# Tuning an antibody Fv against a cubilin CUB domain

The starting design was an antibody Fv set against a loop-rich face of a CUB domain from human cubilin.

Target sequence: CGESLSGINGSFSYRSPDVGYVHDVNCFWVIKTEMGKVLRITFTFFRLESMDNCPHEFLQVYDGDSSSAFQLGRFCGSSLPHELLSSDNALYFHLYSEHLRNGRGFTVRWETQ

Starting design: VH: QVQLQQSGPGLVKPSGTLSLTCAVSGASVSDIGIWSWVRQSPGRGLEWIGGIFHGESTNYSPSLKSRVTMSVDQPKNQFSLHLTSVTAADTAVYYCARFKRRNPYWGQGTLVTVSS VL: DIQLTQSPSSLSVSVGDRVTITCRASQAIEDYLAWYQQKPGKAPKLLLYAADILQSGVPSRFSGSGSGTDFTLTISSLQPEDFATYYCQHYSSTYFFGGGTKVEIK

The predicted pose of the binder on its target:
Amino acid sequence: CGESLSGINGSFSYRSPDVGYVHDVNCFWVIKTEMGKVLRITFTFFRLESMDNCPHEFLQVYDGDSSSAFQLGRFCGSSLPHELLSSDNALYFHLYSEHLRNGRGFTVRWETQ
Amino acid sequence: QVQLQQSGPGLVKPSGTLSLTCAVSGASVSDIGIWSWVRQSPGRGLEWIGGIFHGESTNYSPSLKSRVTMSVDQPKNQFSLHLTSVTAADTAVYYCARFKRRNPYWGQGTLVTVSS
Amino acid sequence: DIQLTQSPSSLSVSVGDRVTITCRASQAIEDYLAWYQQKPGKAPKLLLYAADILQSGVPSRFSGSGSGTDFTLTISSLQPEDFATYYCQHYSSTYFFGGGTKVEIK
Repeated sequence: CGESLSGINGSFSYRSPDVGYVHDVNCFWVIKTEMGKVLRITFTFFRLESMDNCPHEFLQVYDGDSSSAFQLGRFCGSSLPHELLSSDNALYFHLYSEHLRNGRGFTVRWETQ
Repeated sequence: QVQLQQSGPGLVKPSGTLSLTCAVSGASVSDIGIWSWVRQSPGRGLEWIGGIFHGESTNYSPSLKSRVTMSVDQPKNQFSLHLTSVTAADTAVYYCARFKRRNPYWGQGTLVTVSS
Repeated sequence: DIQLTQSPSSLSVSVGDRVTITCRASQAIEDYLAWYQQKPGKAPKLLLYAADILQSGVPSRFSGSGSGTDFTLTISSLQPEDFATYYCQHYSSTYFFGGGTKVEIK
């Protein structure tokens, strides 16, 4: 699960299965735009497990093209995360869940600046 | 396979500092997991002391947080517990653990005795 | 803080008996509850998570039920290797344990 995405703008989303649950979810996305430009992302849907510090289920966003990049934030719960800006031309996303229930997911839109 | 190996002194003087280290193999201490310390004394059962969440942030048991610190040594792939101002009530078997909802891993346990 | 109260604190039972252990949370915790087994000199072993889901390799004689505040661990027919102490645990941003239930041979 996950994909490599490129372009000036676009969107991607993830949705859990309609019924039941999935164990040990690890999905990865990377967005790249033109060299010398930055990414602005917004969320239009977001629903993950609501817990302080997001211990078991989260979307982690990194400022770069891999999980070794600076961590911009770890998000869970059902409130939309705030808008994020990259420092360079890439963002990396890690969806982690130990027990992903139905009705979970998110939608990301990106624009180049 | 993840393995946790504990080290540290088994005897600490009252008012001193209890210090333990947990060496991780088969995973990075920066990996997903709640890198925790748990202790067990007679009559008190298992007591979660605190944890390092996914190699980054910490949370400590409210009853102990004024005396506890935990840290990660990423080059050595280890995480550590420091508990200050110890008394006889801190005598216990101490475990390190990587908690997850499924497939937790535990260290072998270390008896630490607080005695003059 | 979530407090977990286990009962009973100990049981005297025979091989083949049905064993029921309860865990009550001080406030609703949905199904974020695990059950552990611990034998003397050993680290605890996870039996169940999400209140009623067996960890891989755990015999089917172990089962769990409950949600919210009242949870139960059941051993349908006790085996000799089941004499141990059992702990419930709430897992969230903290990982607090119940007080334990010692299951002993009668």

Residues are numbered sequentially along each chain, rather than by an antibody convention. All structures and binding outcomes here were predicted by computer, and none was measured.

In CDR-H3, heavy-chain R101 formed a salt bridge with target E49 and lay against target H56, E98 and H99, while heavy-chain R102 reached target H23 and D24. CDR-H1 rested on target F58 and Y96, and CDR-H2 met target P55, F58, Q71 and R74. The light chain touched target E49, M51 and R101 through CDR-L1, target M51, D52 and H56 through CDR-L3, and target H23 through a framework tyrosine.

## 1. Heavy-chain E56H and light-chain Y49T

Pairing heavy-chain E56H with light-chain Y49T left predicted affinity about the same. The CDR-H2 glutamate had made a hydrogen bond to target Q71 and a salt bridge with target R74, whereas histidine only grazed the arginine. The short framework threonine lost the tyrosine's bond to target H23. New contacts, including a hydrogen bond from heavy-chain S57 to target N53, may have compensated. Neither substitution was kept.

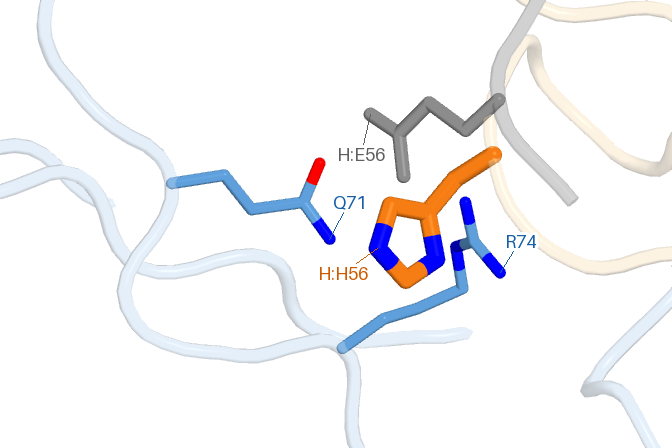
Heavy-chain E56H, with the old side chain in gray, the new one in orange, and target Q71 and R74 in blue. These views use one predicted model apiece and draw its polar contacts as dashes; some don't hold up in repeat predictions, and the text doesn't count them.

## 2. Light-chain Y95K

The modelled interface held steady with light-chain Y95K. This CDR-L3 tyrosine had hydrogen-bonded to target H56, which the flexible lysine scarcely reached, and heavy-chain R102 also lost its bond to target H23. Neither bond appeared essential, and the starting design remained the best design so far.

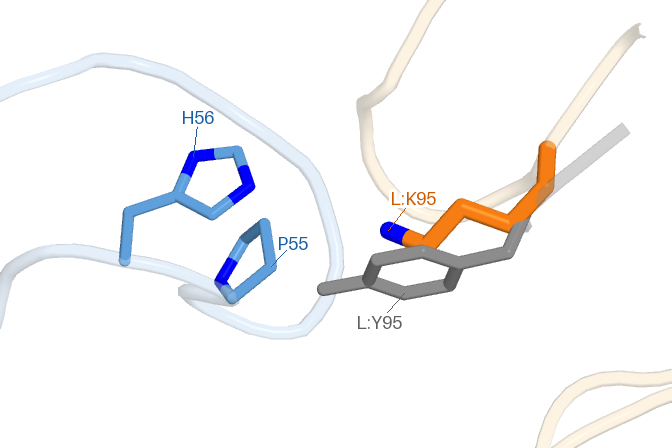
Light-chain Y95K beside target P55 and H56.

## 3. Light-chain S93L

Predicted affinity decreased with light-chain S93L, and the mutant was dropped. Serine at this CDR-L3 position had rested against target D52, while leucine lay against target N53 instead. Both neighbours are polar, so a larger side chain unable to form hydrogen bonds was probably a poor match.

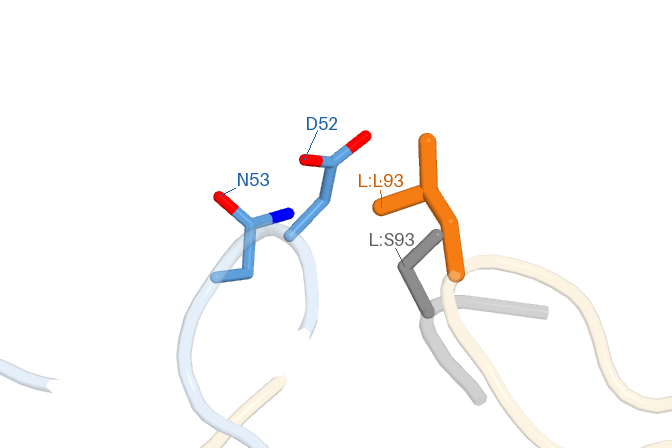
Light-chain S93L with target D52 and N53.

## 4. Light-chain Y32L

Light-chain Y32L was expected to hurt binding and was not kept. The CDR-L1 tyrosine had done two jobs, lying against target E49 and M51 and hydrogen-bonding to that glutamate. Leucine preserved only the methionine contact. Heavy-chain R101 also lost its bond to target H56, but the first mutant had tolerated that loss, making the missing ring and hydroxyl the likelier cause.

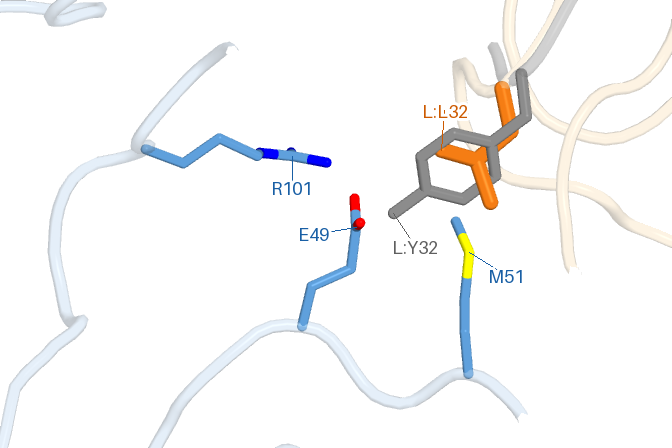
Light-chain Y32L among target E49, M51 and R101.

## 5. Light-chain S92R

Light-chain S92R made little difference to predicted affinity. In CDR-L3, arginine exchanged the serine's contact with target M51 for a hydrogen bond to the backbone of target S50. Meanwhile, heavy-chain R101 and light-chain Y91 each lost an interaction with target H56, which may have cancelled any benefit. Serine stayed.

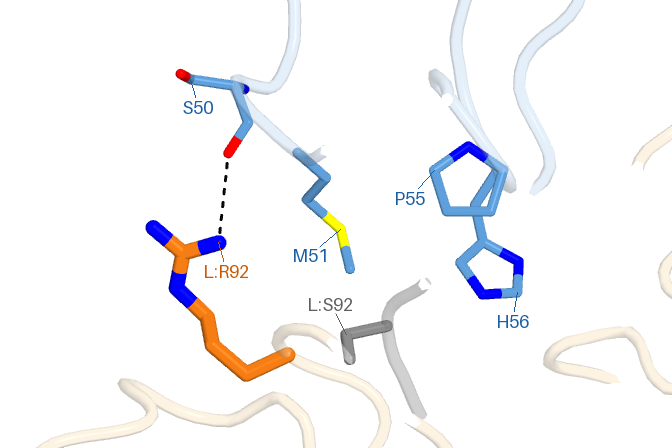
Light-chain S92R near target S50, M51, P55 and H56.

## 6. Light-chain S93D

The modelled interface improved with light-chain S93D, and this mutant became the best design so far. Aspartate kept the serine's contact with target D52 and added a hydrogen bond to target N53. Elsewhere, heavy-chain I32 reached target H94, and heavy-chain K100 formed a salt bridge with target D24.

These gains apparently outweighed the cost of placing a negative charge near target D52. Set beside the leucine result, this suggested a position that preferred polar side chains.

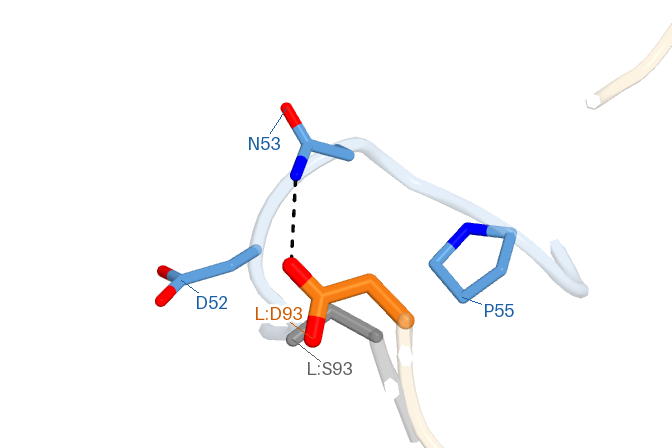
Light-chain S93D alongside target D52, N53 and P55.

## 7. Heavy-chain R101I

Adding heavy-chain R101I increased predicted affinity, and the substitution was carried forward. Isoleucine gave up the arginine's salt bridge with target E49, its hydrogen bond to target H56 and its contact with target H99. It still lay against target H56 and E98, and its backbone still bonded to the latter.

CDR-H2 gained contacts, with heavy-chain F53 meeting target N53 and heavy-chain H54 engaging target P55 and the C54 backbone, although some interactions elsewhere disappeared. A compact side chain may have let the neighbouring loops settle more closely, repaying the lost salt bridge.

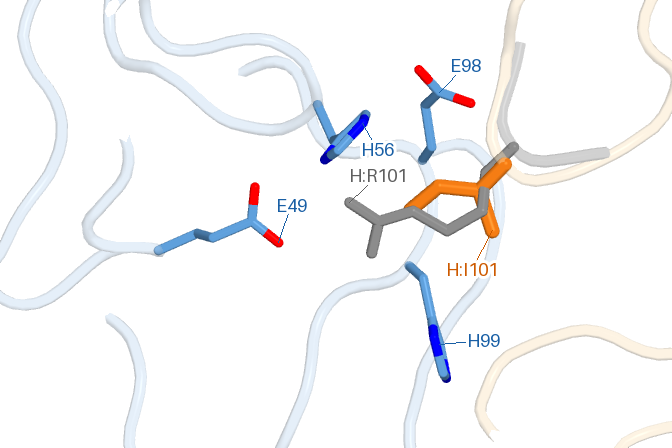
Heavy-chain R101I with target E49, H56, E98 and H99.

## 8. Heavy-chain S57K

Heavy-chain S57K was expected neither to help nor to hurt. In the best design so far, this CDR-H2 serine hydrogen-bonded to target N53. Lysine made a bond to the same residue and also lay along it, but the extra contact may have been offset by the cost of ordering a flexible side chain. It was not adopted.

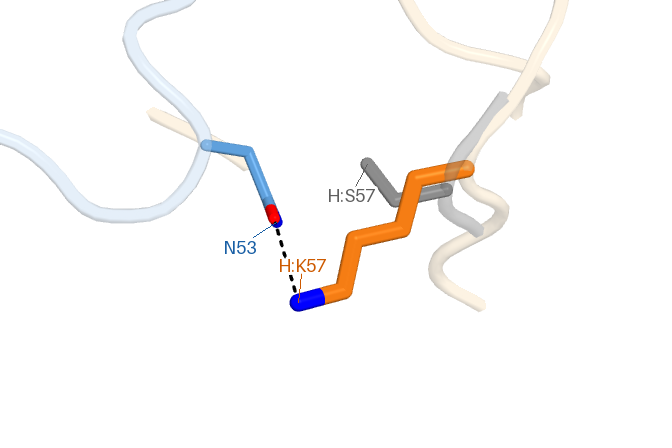
Heavy-chain S57K next to target N53.

## 9. Heavy-chain I34T and light-chain I53D

Together, heavy-chain I34T and light-chain I53D improved the modelled interface, and both entered the best design so far. In CDR-H1, threonine largely withdrew from target P55, which isoleucine had touched. In CDR-L2, aspartate replaced a nonpolar contact with target Y21 by a hydrogen bond. Heavy-chain E56 regained a bond to target Q71, while heavy-chain H54 lost one to the target P55 backbone.

A carboxylate is a good partner for a tyrosine hydroxyl, which offered a plausible explanation. Neither substitution was tested alone, however, so the credit belonged to the pair.

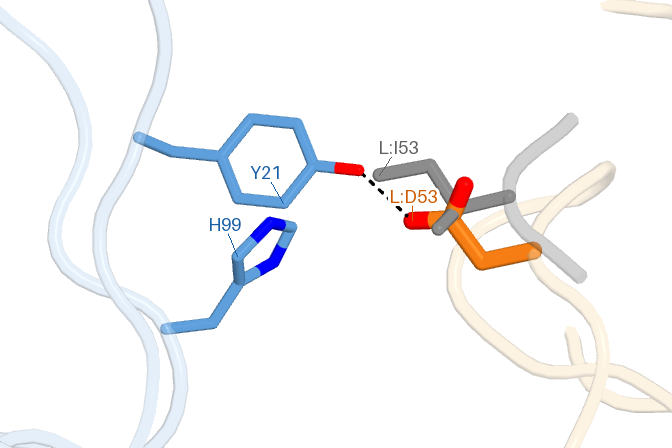
Light-chain I53D beside target Y21 and H99.

## 10. Heavy-chain R102G

Predicted affinity was essentially unchanged by heavy-chain R102G. Removing this CDR-H3 side chain erased its contact with target H23 and its salt bridge with target D24. Heavy-chain K100 then paired with that aspartate, suggesting that one nearby positive charge could stand in for another. Arginine was retained.

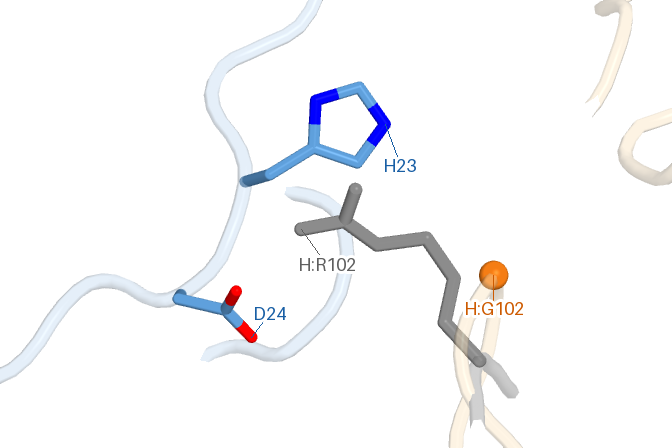
Heavy-chain R102G with target H23 and D24.

## 11. Light-chain Y95N

With light-chain Y95N, the modelled interface neither improved nor deteriorated, and tyrosine stayed. The shorter asparagine lost the hydrogen bond to target H56 and found no lasting partner, while other bonds around the interface came and went. As with lysine earlier, the tyrosine's bond seemed dispensable.

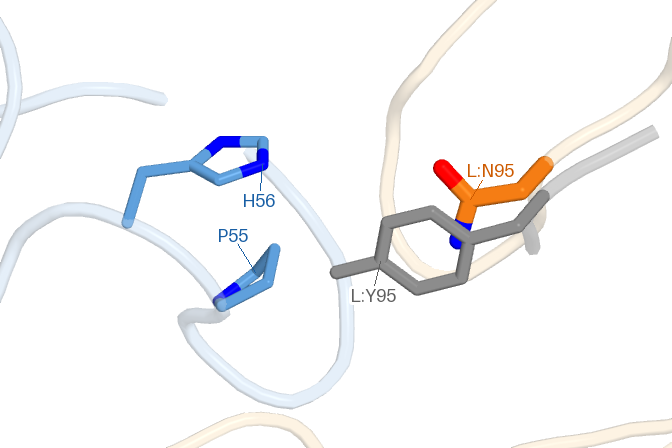
Light-chain Y95N shown with target P55 and H56.

## 12. Heavy-chain I101L and light-chain Y95F

The modelled interface deteriorated when heavy-chain I101L was combined with light-chain Y95F, so both were discarded. Leucine kept the interactions with target E98 but touched target H99 in place of H56. Phenylalanine, lacking a hydroxyl, lost the tyrosine's bond to target H56.

Both substitutions thus loosened contact with the same histidine. Since light-chain position 95 had tolerated other replacements, leucine's different branching was a reasonable suspect, though the combined loss could also have been responsible.

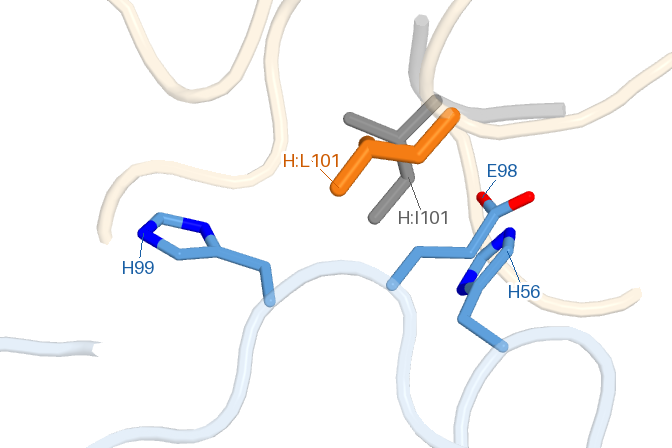
Heavy-chain I101L among target H56, E98 and H99.

## 13. Heavy-chain I101T

Heavy-chain I101T left predicted affinity level with the best design so far and was not carried forward. Threonine lost the isoleucine's contact with target H56, but kept both interactions with target E98 and added a side-chain hydrogen bond to it. Threonine and isoleucine both branch at the beta carbon, so a similar shape, aided by the new bond, may have sufficed.

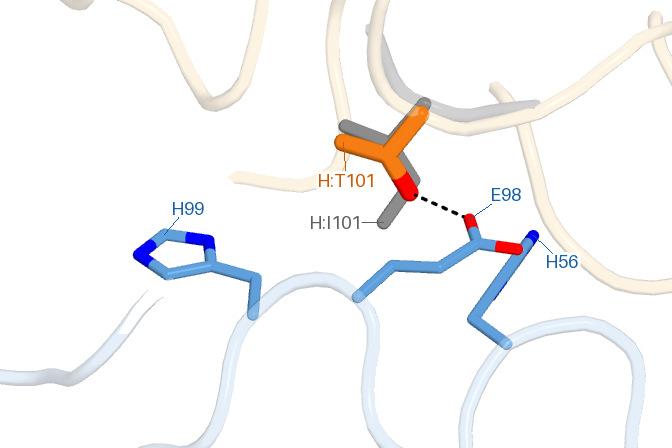
Heavy-chain I101T near target H56, E98 and H99.

## 14. Heavy-chain F53L and light-chain Y49S

The mutant carrying heavy-chain F53L and light-chain Y49S was expected to bind about as well as the best design so far. Leucine covered target N53 and P55 as phenylalanine had, suggesting that an aromatic ring was not required. Serine lost the framework tyrosine's hold on target H23, but heavy-chain R102 gained a hydrogen bond to that histidine. Other gains near target E98 and H99 may have balanced losses in CDR-H2. Neither substitution was adopted.

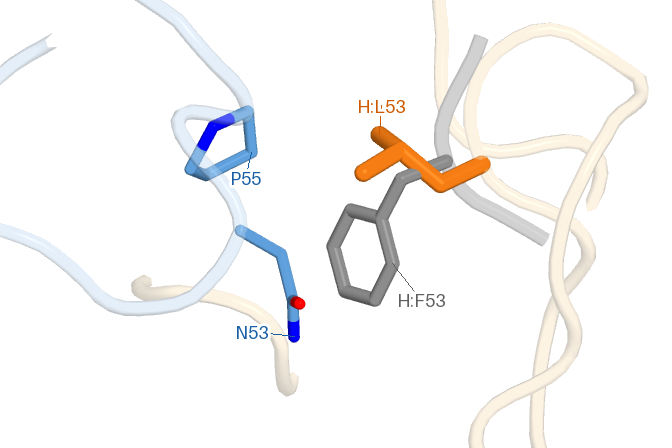
Heavy-chain F53L beside target N53 and P55.

## 15. Heavy-chain I32V and light-chain S92F

Combining heavy-chain I32V with light-chain S92F decreased predicted affinity, and the pair was dropped. In CDR-H1, valine still rested on target F58 and Y96. Phenylalanine, despite its size, hardly reached target M51, the serine's former partner, and neighbouring light-chain D93 came away from target D52. The bulky ring may have displaced CDR-L3, but a cost from the smaller valine could not be excluded.

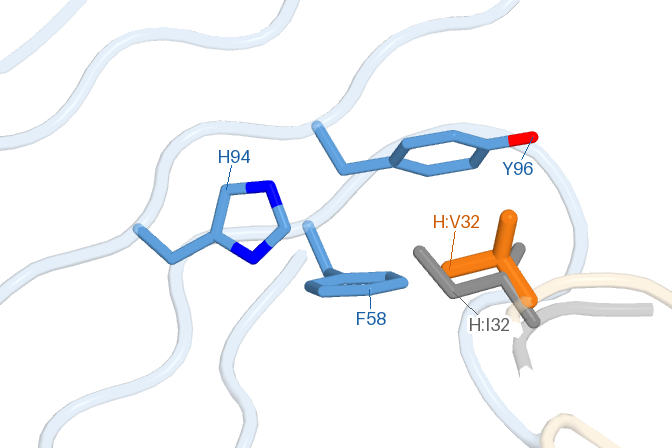
Heavy-chain I32V with target F58, H94 and Y96.

## 16. Light-chain D31Y

No clear change in predicted affinity followed light-chain D31Y. The CDR-L1 aspartate had formed a salt bridge with target R101. Tyrosine instead hydrogen-bonded to that arginine and lay against both it and target H99. Broader contact apparently made up for the lost charge pairing, and aspartate remained.

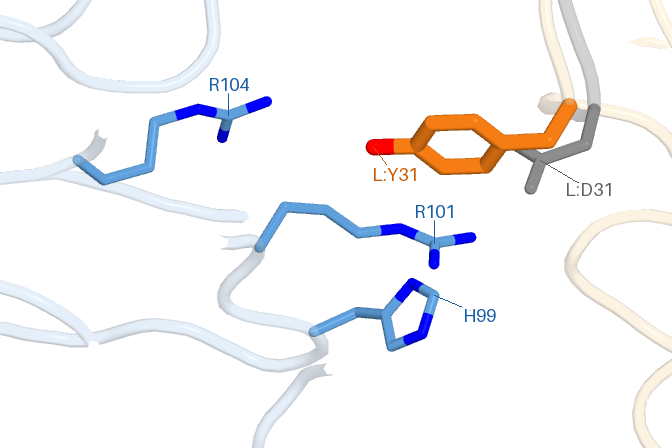
Light-chain D31Y alongside target H99, R101 and R104.

## 17. Light-chain D93N

The modelled interface fared about the same with light-chain D93N, which was not kept. Asparagine preserved the contact with target D52 without the charge repulsion, and it touched and hydrogen-bonded to target N53, a bond the aspartate had by then lost. The contacts did not explain why this brought no gain, but the result fitted a preference for polarity that did not require charge.

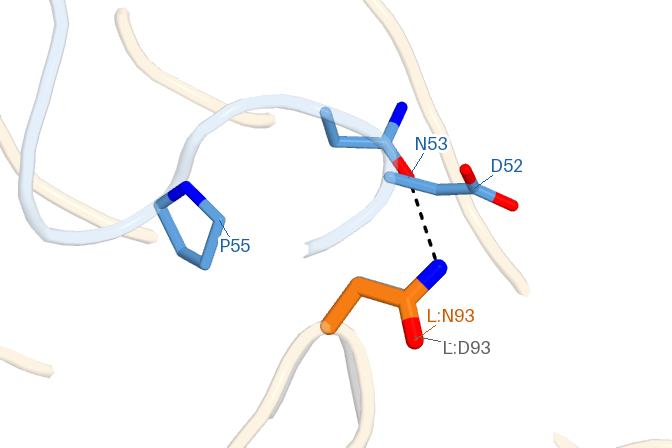
Light-chain D93N near target D52, N53 and P55.

## 18. Heavy-chain I101R and light-chain D53V

Heavy-chain I101R together with light-chain D53V was expected to hurt binding, and the mutant was set aside. The restored arginine recovered its salt bridge with target E49 and engaged target H99. Valine lost the aspartate's hydrogen bond to target Y21 and only brushed that residue and target H99. The effects could not be separated, but the outcome agreed with the earlier advantage of isoleucine over arginine.

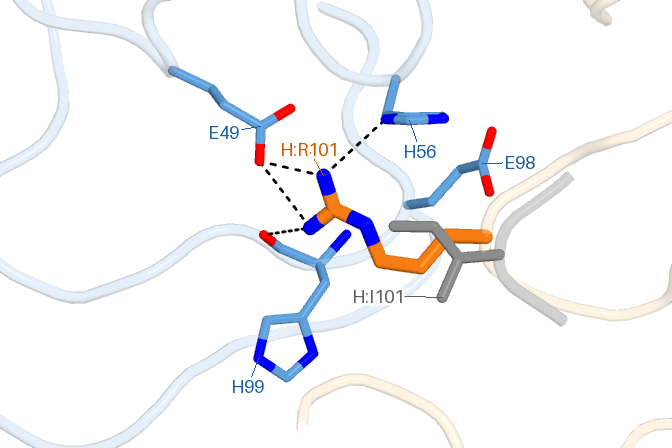
Heavy-chain I101R among target E49, H56, E98 and H99.

## The final design and what the target favored

The best design overall came from mutant 9 and carried heavy-chain I34T and R101I with light-chain I53D and S93D. Its modelled interface was far better than that of the starting design and was predicted with confidence.

Final design: VH: QVQLQQSGPGLVKPSGTLSLTCAVSGASVSDIGTWSWVRQSPGRGLEWIGGIFHGESTNYSPSLKSRVTMSVDQPKNQFSLHLTSVTAADTAVYYCARFKIRNPYWGQGTLVTVSS VL: DIQLTQSPSSLSVSVGDRVTITCRASQAIEDYLAWYQQKPGKAPKLLLYAADDLQSGVPSRFSGSGSGTDFTLTISSLQPEDFATYYCQHYSDTYFFGGGTKVEIK

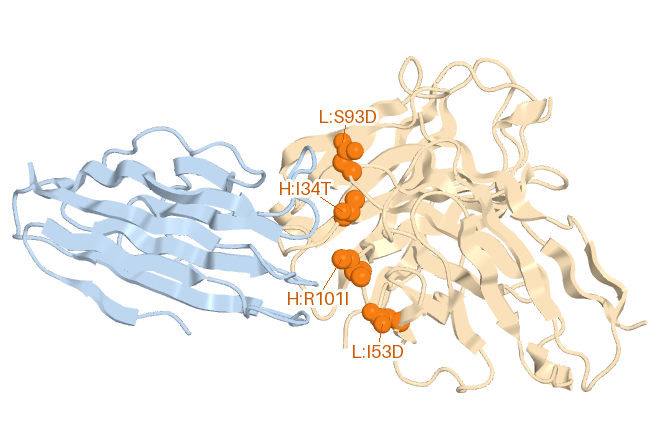
The whole final complex, with the target in pale blue, the binder in pale orange and the side chains that differ from the start as orange spheres.

The predictions favored a compact, beta-branched residue at heavy-chain 101 against target E98, either isoleucine or threonine. They also favored tyrosine at light-chain 32 against target E49 and M51, and aspartate or asparagine at light-chain 93 beside target D52 and N53. Aspartate at light-chain 53, facing target Y21, was favored jointly with threonine at heavy-chain 34. Heavy-chain I32, F53 and H54 covered the largely nonpolar surface of target P55, F58 and Y96, although their individual contributions were not isolated.

There was more freedom at heavy-chain 57 and 102 and light-chain 31 and 95, where single substitutions left predicted affinity about level. The predictions argued against leucine at light-chain 32 or 93 and arginine at heavy-chain 101. They also disfavored, as pairs, heavy-chain I101L with light-chain Y95F and heavy-chain I32V with light-chain S92F. Overall, they seemed to reward close fit and well-placed polar groups more than bulk or additional salt bridges.